# Nanobody design against a Rhizobium DUF982 domain-containing protein

Target sequence: MCLPSGLTLINCVIHNVPFLECGSGNLVPAPGWVIIVVERNRTLHTIASAAEALDMLFTNWPVVSGTAFVLALEACAGTVSGAVTQEEAQSAFLAAAVEAKVAFRIA

Starting nanobody, numbered sequentially along the chain: EVQLVESGGGLVQPGRSLTLSCAASGSISNLQLFGWYRQAPGKQRELVAAIFDTKTNYADSVKGRFTISRDNAKNSIYLQMNSLRPEDTALYYCARLSGYRDGYSYWGQGTQVTVSS

Modelled complex:
Amino acid sequence: MCLPSGLTLINCVIHNVPFLECGSGNLVPAPGWVIIVVERNRTLHTIASAAEALDMLFTNWPVVSGTAFVLALEACAGTVSGAVTQEEAQSAFLAAAVEAKVAFRIA
Amino acid sequence: EVQLVESGGGLVQPGRSLTLSCAASGSISNLQLFGWYRQAPGKQRELVAAIFDTKTNYADSVKGRFTISRDNAKNSIYLQMNSLRPEDTALYYCARLSGYRDGYSYWGQGTQVTVSS
């Protein structure tokens, strides 16, 4: 199940739904990270960690030059070295989503 | 403390290529975020390309023409610039992007690229 009853992401994962209809992502969040559902190119993506957020910023993001975008890159990358917490990186990622007008929901 | 020194800039004709190099004073690793920025006269500094681990990203204006790479053994980051255009004229900076955590990033002094006929 992509999300609790009435939510599509948990349903997609459990029922082996194709990526394009539900997207992909980890259902078990990193400690300190609250699962975020992001819509990109008509596909829903679960973001369960700073590492997954970094992947999205690098591979599937509509802008590359905003201040919040750069700070999110720095914060998410910083979690890999341990310099930044998952919670800090999540806040930076959400600010980047607002800046880029990327639709999201916090689960 | 890290020092970054850019080189490889110059005056070139449109359509030509240049490779910028960025030498770091200490060891670099895949766990560090590096980027190339540029600033044209009268414009804000903009991120041109970034690299972290095996991932790269580019500004739309340079995508398909520029390639960022890293050679950890040589403590260097490179920017290959192909099919140069007059609008690529700018001062190019190499940076280690750590401002979120450290309150600042490390920057080089820049290398000038001028594209004109």

All structures and binding effects described here were predicted by computation, and none was measured in an experiment.

## CDR3 and CDR2 around target Glu74 and Phe58

Round 1 mutated binder leucine 97 to tyrosine and was predicted to impair binding severely. In the starting design, this CDR3 leucine rested against target Glu74. The variant could not be placed reliably on the target, so its contacts were unknown, but the larger, more rigid ring may have been hard to accommodate.

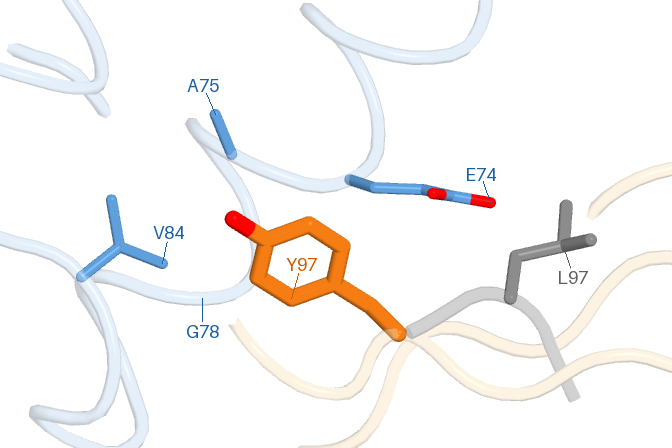
Leucine 97 to tyrosine, with the old side chain in gray, the new one in orange, and target Glu74, Ala75, Gly78 and Val84 in blue. The close-ups each come from a single predicted structure, whose polar contacts are dashed; only those that persist from model to model count as bonds in the text.

In round 2, changing binder phenylalanine 52 to isoleucine was expected to reduce affinity relative to the starting design. The CDR2 ring had covered a hydrophobic patch formed by target Leu54, Phe58, Ala77 and Val80. The variant's pose was uncertain. Isoleucine is also hydrophobic, but its smaller, branched side chain probably could not span the same surface.

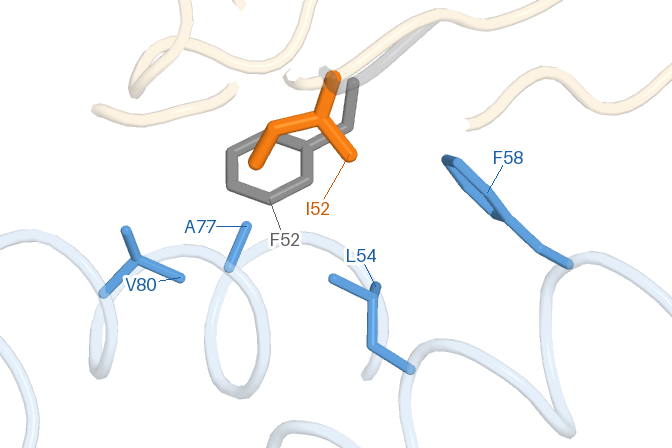
Phenylalanine 52 to isoleucine, beside target Leu54, Phe58, Ala77 and Val80.

Round 3 took CDR3 glycine 99 to aspartate, which was predicted to impair binding. The glycine had only grazed target Glu74, and no dependable complex emerged with aspartate. Repulsion between the neighboring carboxylates was one possible cause.

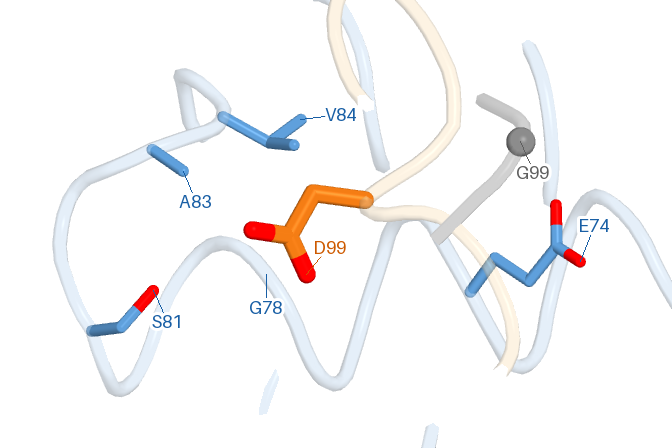
Glycine 99 to aspartate, overlaid on the earlier pose near target Glu74, Gly78 and Val84.

Round 4 combined binder phenylalanine 52 to leucine with arginine 101 to phenylalanine, and the pair was expected to reduce affinity sharply. Binder Phe52 had covered the hydrophobic patch, while Arg101 in CDR3 lay against target Ala83 and Val84 and hydrogen-bonded to the Ala83 backbone. The variant had no clear binding mode, and the loss could not be divided between the mutations.

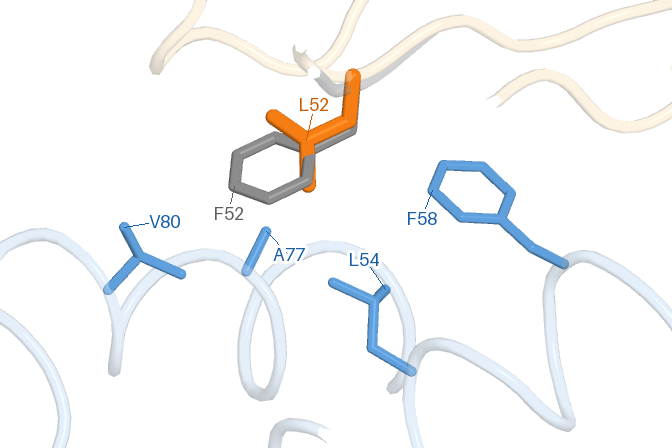
Phenylalanine 52 to leucine, with target Leu54, Phe58, Ala77 and Val80.

Two CDR3 mutations in round 5, tyrosine 100 to alanine and serine 105 to tyrosine, were predicted to impair binding greatly. Binder Tyr100 had contacted target Leu71, Glu74, Ala75, Val84, Glu88 and Ala92, and binder Ser105 had hydrogen-bonded to Glu74. The new pose was unresolved. Removing the well-embedded ring or enlarging the small polar side chain could each have contributed.

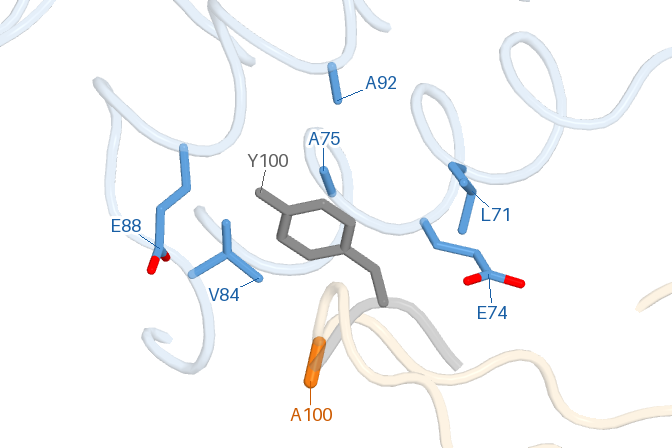
Tyrosine 100 to alanine, among target Leu71, Glu74, Ala75, Val84, Glu88 and Ala92.

In round 6, CDR2 threonine 54 to valine was expected to leave affinity about the same. Neither residue made a lasting contact with the target, which probably explained why exchanging a hydroxyl for a methyl mattered little. The starting design remained the current lead.

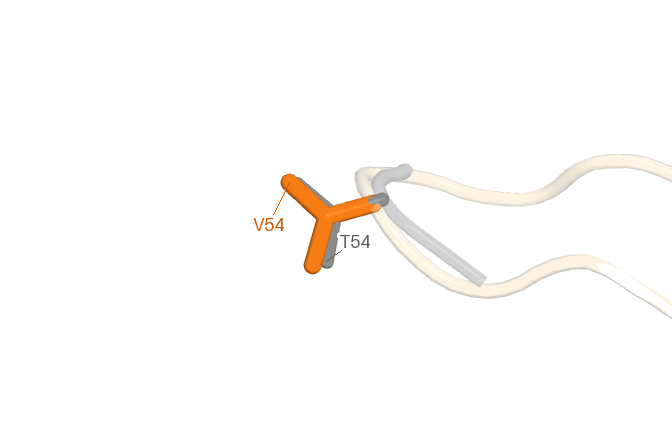
Threonine 54 to valine, with no target residue near enough to draw.

## The CDR3 tip and the neighboring loops

Round 7 changed binder arginine 101 to tyrosine and was predicted to improve binding. The tyrosine gave up the hydrogen bond to the backbone of target Ala83, kept the packing against Ala83 and Val84, and also reached target Glu74 and Gly78. Glycine leaves a helix surface exposed, and a flat ring may have covered that spot better than flexible, charged arginine. This variant became the current lead.

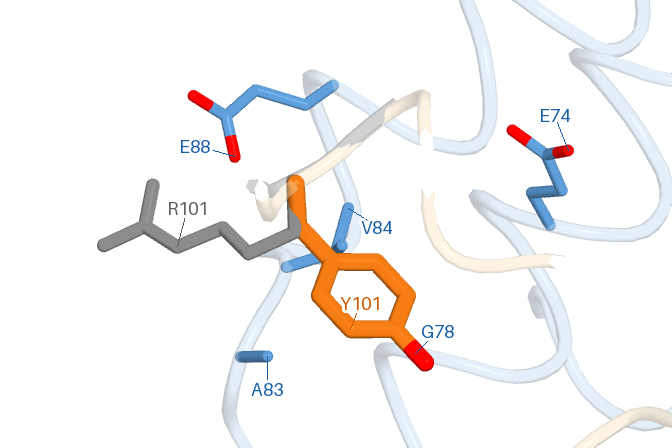
Arginine 101 to tyrosine, beside target Glu74, Gly78, Ala83 and Val84.

Binder tyrosine 100 to asparagine, in round 8, was expected to reduce affinity greatly. In the current lead, this tyrosine sat against target Leu71, Glu74, Ala75 and Val84. It also hydrogen-bonded to the backbone of target Glu88 and, through its own backbone, to Glu74. The variant lacked a reliable pose, and asparagine was probably too short and polar to replace the ring.

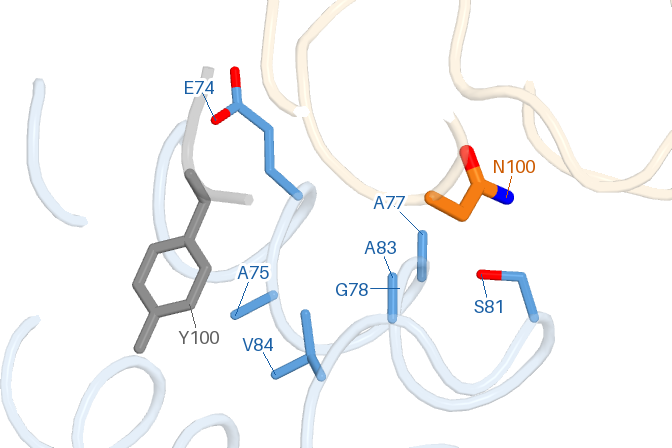
Tyrosine 100 to asparagine, overlaid on the earlier pose near target Glu74, Ala75 and Val84.

Round 9 paired binder isoleucine 51 to valine with tyrosine 101 to phenylalanine and was predicted to impair binding severely. Ile51 in CDR2 had only brushed target Phe58, whereas binder Tyr101 lay across target Glu74, Gly78, Ala83 and Val84. Losing just a methyl and a hydroxyl left the complex uncertain, and the earlier contacts did not explain so large an effect.

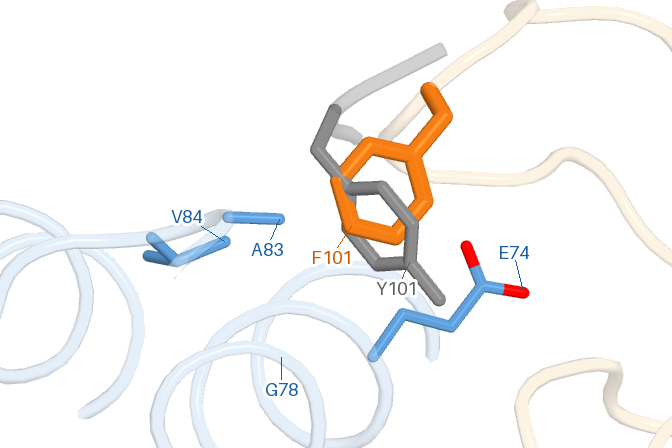
Tyrosine 101 to phenylalanine, with target Glu74, Gly78, Ala83 and Val84.

In round 10, CDR2 threonine 56 to leucine was expected to reduce affinity markedly. The threonine had made only marginal contact with target Phe58, and the variant could not be positioned with confidence. The contacts offered no clear cause, although replacing a small, beta-branched residue might have altered the loop.

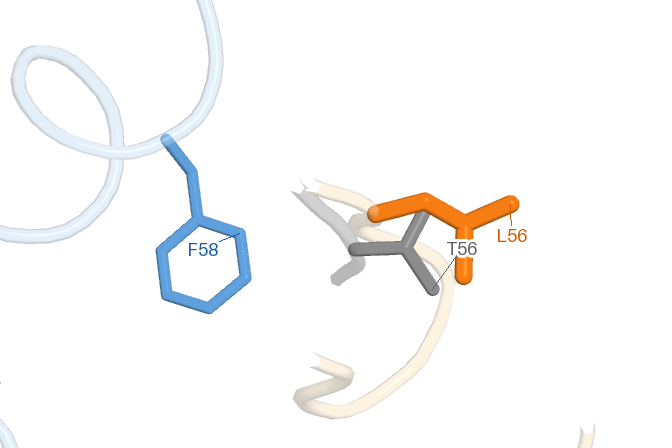
Threonine 56 to leucine, near target Phe58.

Round 11 brought together binder leucine 33 to tyrosine and tyrosine 100 to arginine, a combination predicted to impair binding greatly. Leu33 in CDR1 had nestled against target Phe58, Leu73 and Glu74, and binder Tyr100 had supplied broad packing and hydrogen bonds. No trustworthy pose resulted. Added bulk at the first site or a charged chain replacing the ring at the second could have been responsible.

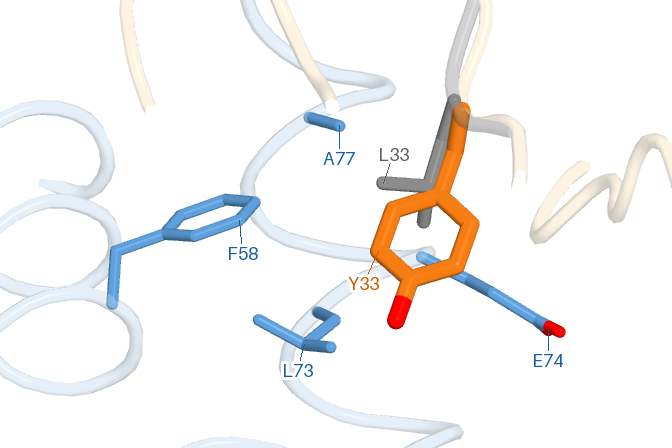
Leucine 33 to tyrosine, overlaid on the earlier pose beside target Phe58, Leu73, Glu74 and Ala77.

Changing CDR3 serine 98 to valine in round 12 was expected to reduce affinity steeply. The serine had scarcely met target Glu74, and the variant's placement was unclear. Lost contact alone did not account for this; a branched, nonpolar residue may have disturbed the shape of CDR3.

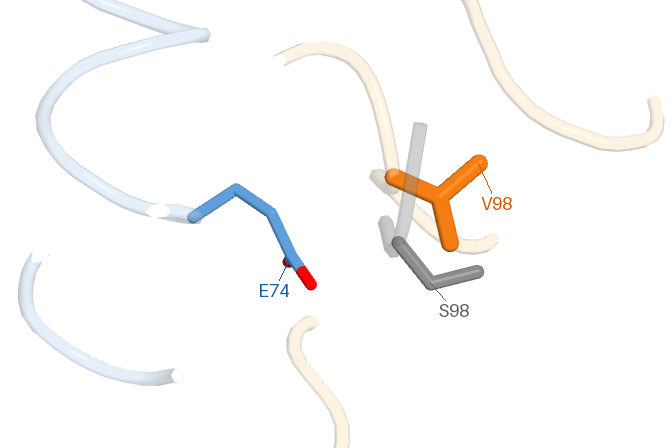
Serine 98 to valine, near target Glu74.

## The flanks of CDR3 and CDR2

Round 13 mutated CDR3 aspartate 102 to serine and serine 105 to aspartate, and together they were expected to enhance affinity. Position 102 had no persistent target contact before or after. Binder Ser105 only skimmed target Glu74 in the current lead, and Asp105 put a like charge near that glutamate, which is normally unfavorable. The contacts therefore did not explain the gain, and neither mutation could be credited alone. Both were carried forward.

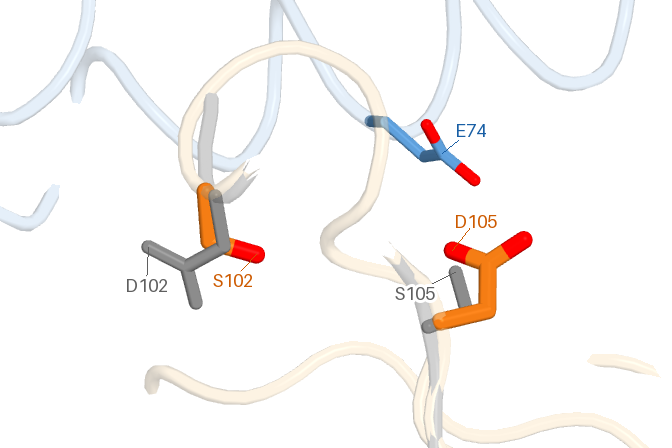
Serine 105 to aspartate and aspartate 102 to serine, with target Glu74.

In round 14, CDR2 asparagine 57 to alanine was predicted to improve binding greatly. Alanine lost the hydrogen bond to the backbone of target Leu57 but stayed against target Phe58. New packing appeared elsewhere, between binder framework Leu47 and target Val64, and between binder Leu97 and target Val70. The smaller side chain may have let the surfaces settle closer together, outweighing the lost bond. This design became the current lead.

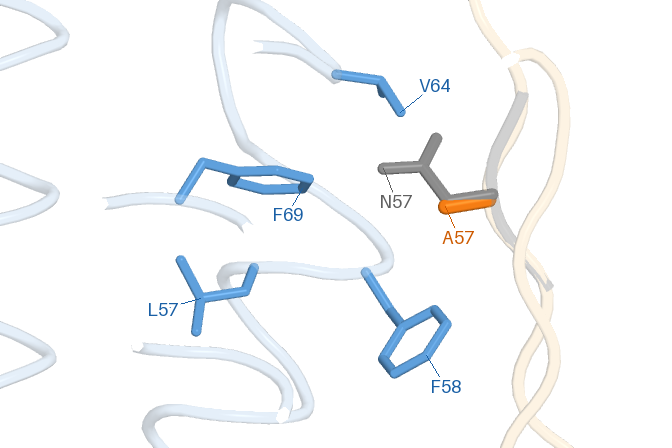
Asparagine 57 to alanine, beside target Leu57, Phe58, Val64 and Phe69.

## Positions facing target Val70, Leu73 and Glu74

Round 15 combined binder leucine 33 to tyrosine with alanine 50 to methionine and was expected to reduce affinity sharply. In the current lead, Leu33 touched target Leu73 and Glu74, and Ala50 in CDR2 touched target Phe58. The variant gave no convincing complex. Both mutations added bulk, so crowding was plausible at either site.

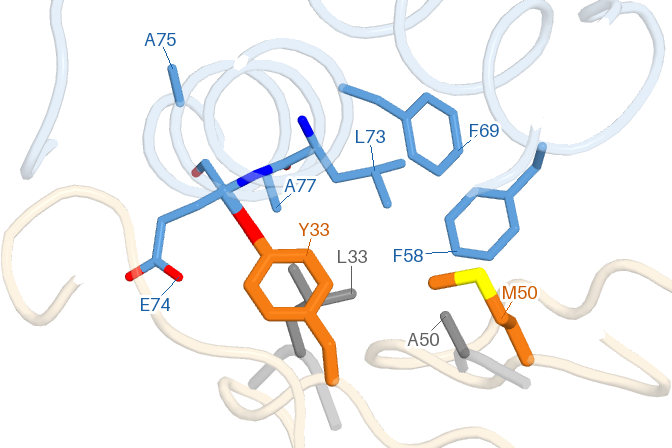
Leucine 33 to tyrosine and alanine 50 to methionine, near target Phe58, Phe69, Leu73 and Glu74.

Binder leucine 33 to serine, in round 16, was predicted to impair binding severely. The leucine had fitted against target Leu73 and Glu74, whereas the variant's pose was undetermined. A short, polar side chain probably left that space poorly filled.

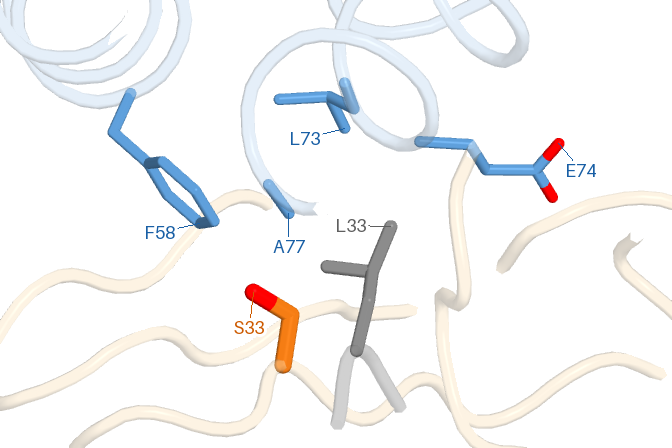
Leucine 33 to serine, with target Phe58, Leu73, Glu74 and Ala77.

Round 17 changed binder glycine 99 to serine, with essentially no predicted effect on binding. In the current lead, the glycine backbone hydrogen-bonded to target Glu74. Serine kept that bond and added one from its side chain, but binder Ala50 lost contact with target Phe58. These changes may have offset each other, and the glycine was retained.

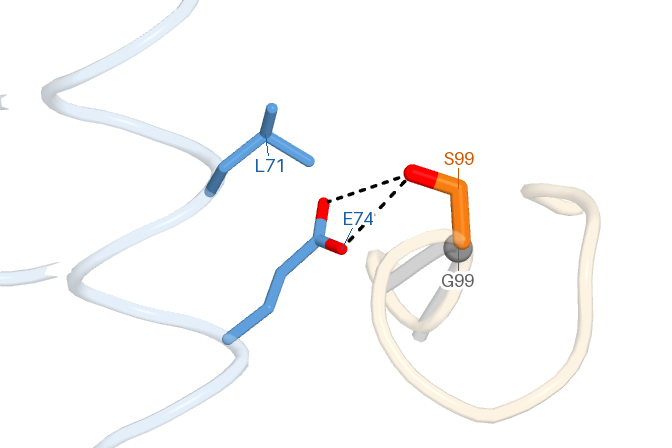
Glycine 99 to serine, beside target Leu71 and Glu74.

In round 18, binder leucine 97 to tyrosine, this time on the current lead, was expected to reduce affinity greatly. Like the leucine, the tyrosine contacted target Val70 and Glu74. However, binder Tyr100 lost its packing and backbone hydrogen bond with Glu74, as well as its bond to the backbone of target Glu88. The larger ring apparently kept its own contacts at the cost of displacing the CDR3 tip.

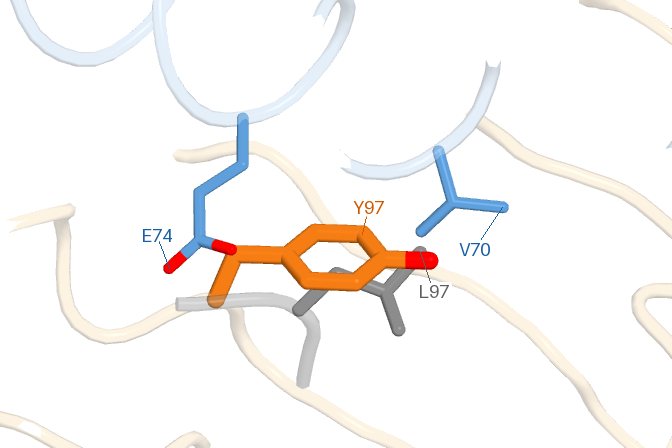
Leucine 97 to tyrosine, with target Val70 and Glu74.

Round 19 took binder leucine 33 to tryptophan, which was predicted to impair binding heavily. No reliable pose showed what replaced the leucine's contacts with target Leu73 and Glu74. Tryptophan was probably too bulky, and together with the serine result this suggested a site suited to a medium-sized hydrophobic residue.

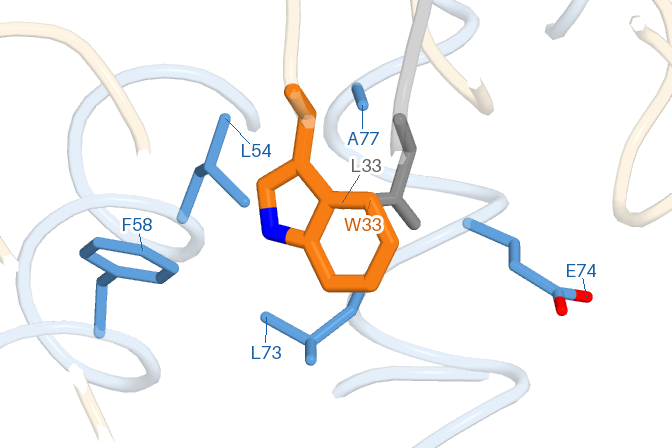
Leucine 33 to tryptophan, among target Leu54, Phe58, Leu73, Glu74 and Ala77.

## The whole interface

The best design came from round 14 and was predicted to improve binding greatly over the start. It carried asparagine 57 to alanine, arginine 101 to tyrosine, aspartate 102 to serine and serine 105 to aspartate, and its interface was modelled with confidence.

Final nanobody: EVQLVESGGGLVQPGRSLTLSCAASGSISNLQLFGWYRQAPGKQRELVAAIFDTKTAYADSVKGRFTISRDNAKNSIYLQMNSLRPEDTALYYCARLSGYYSGYDYWGQGTQVTVSS

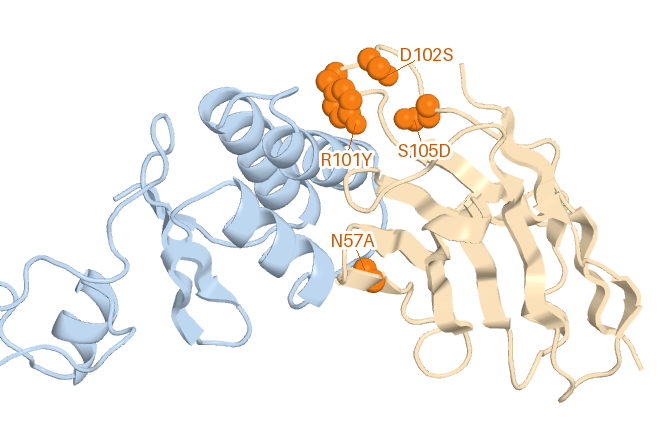
The final complex, with the target in pale blue, the binder in pale orange and the side chains that differ from the start as orange spheres.

The predictions favored a largely hydrophobic interface carried by aromatic residues. Binder Phe52 covered target Leu54, Phe58, Ala77 and Val80. Binder Tyr100 combined broad packing with hydrogen bonds to target Glu74 and Glu88, and binder Tyr101 lay over target Gly78, Ala83 and Val84. Around these rings, the predictions favored leucine at binder positions 33 and 97 and a small alanine at 57. Binder Ser102 and Asp105 were supported only as a pair. Binder Leu31 and Leu47 added packing and Lys55 formed a salt bridge with target Asp55, though none of these was varied.

The predictions argued against removing the rings at binder positions 52 and 100, shrinking or enlarging Leu33, and putting tyrosine at 97. They also disfavored leucine at 56, valine at 98 and aspartate at 99, so a light contact with the target did not mean that a position was free to change.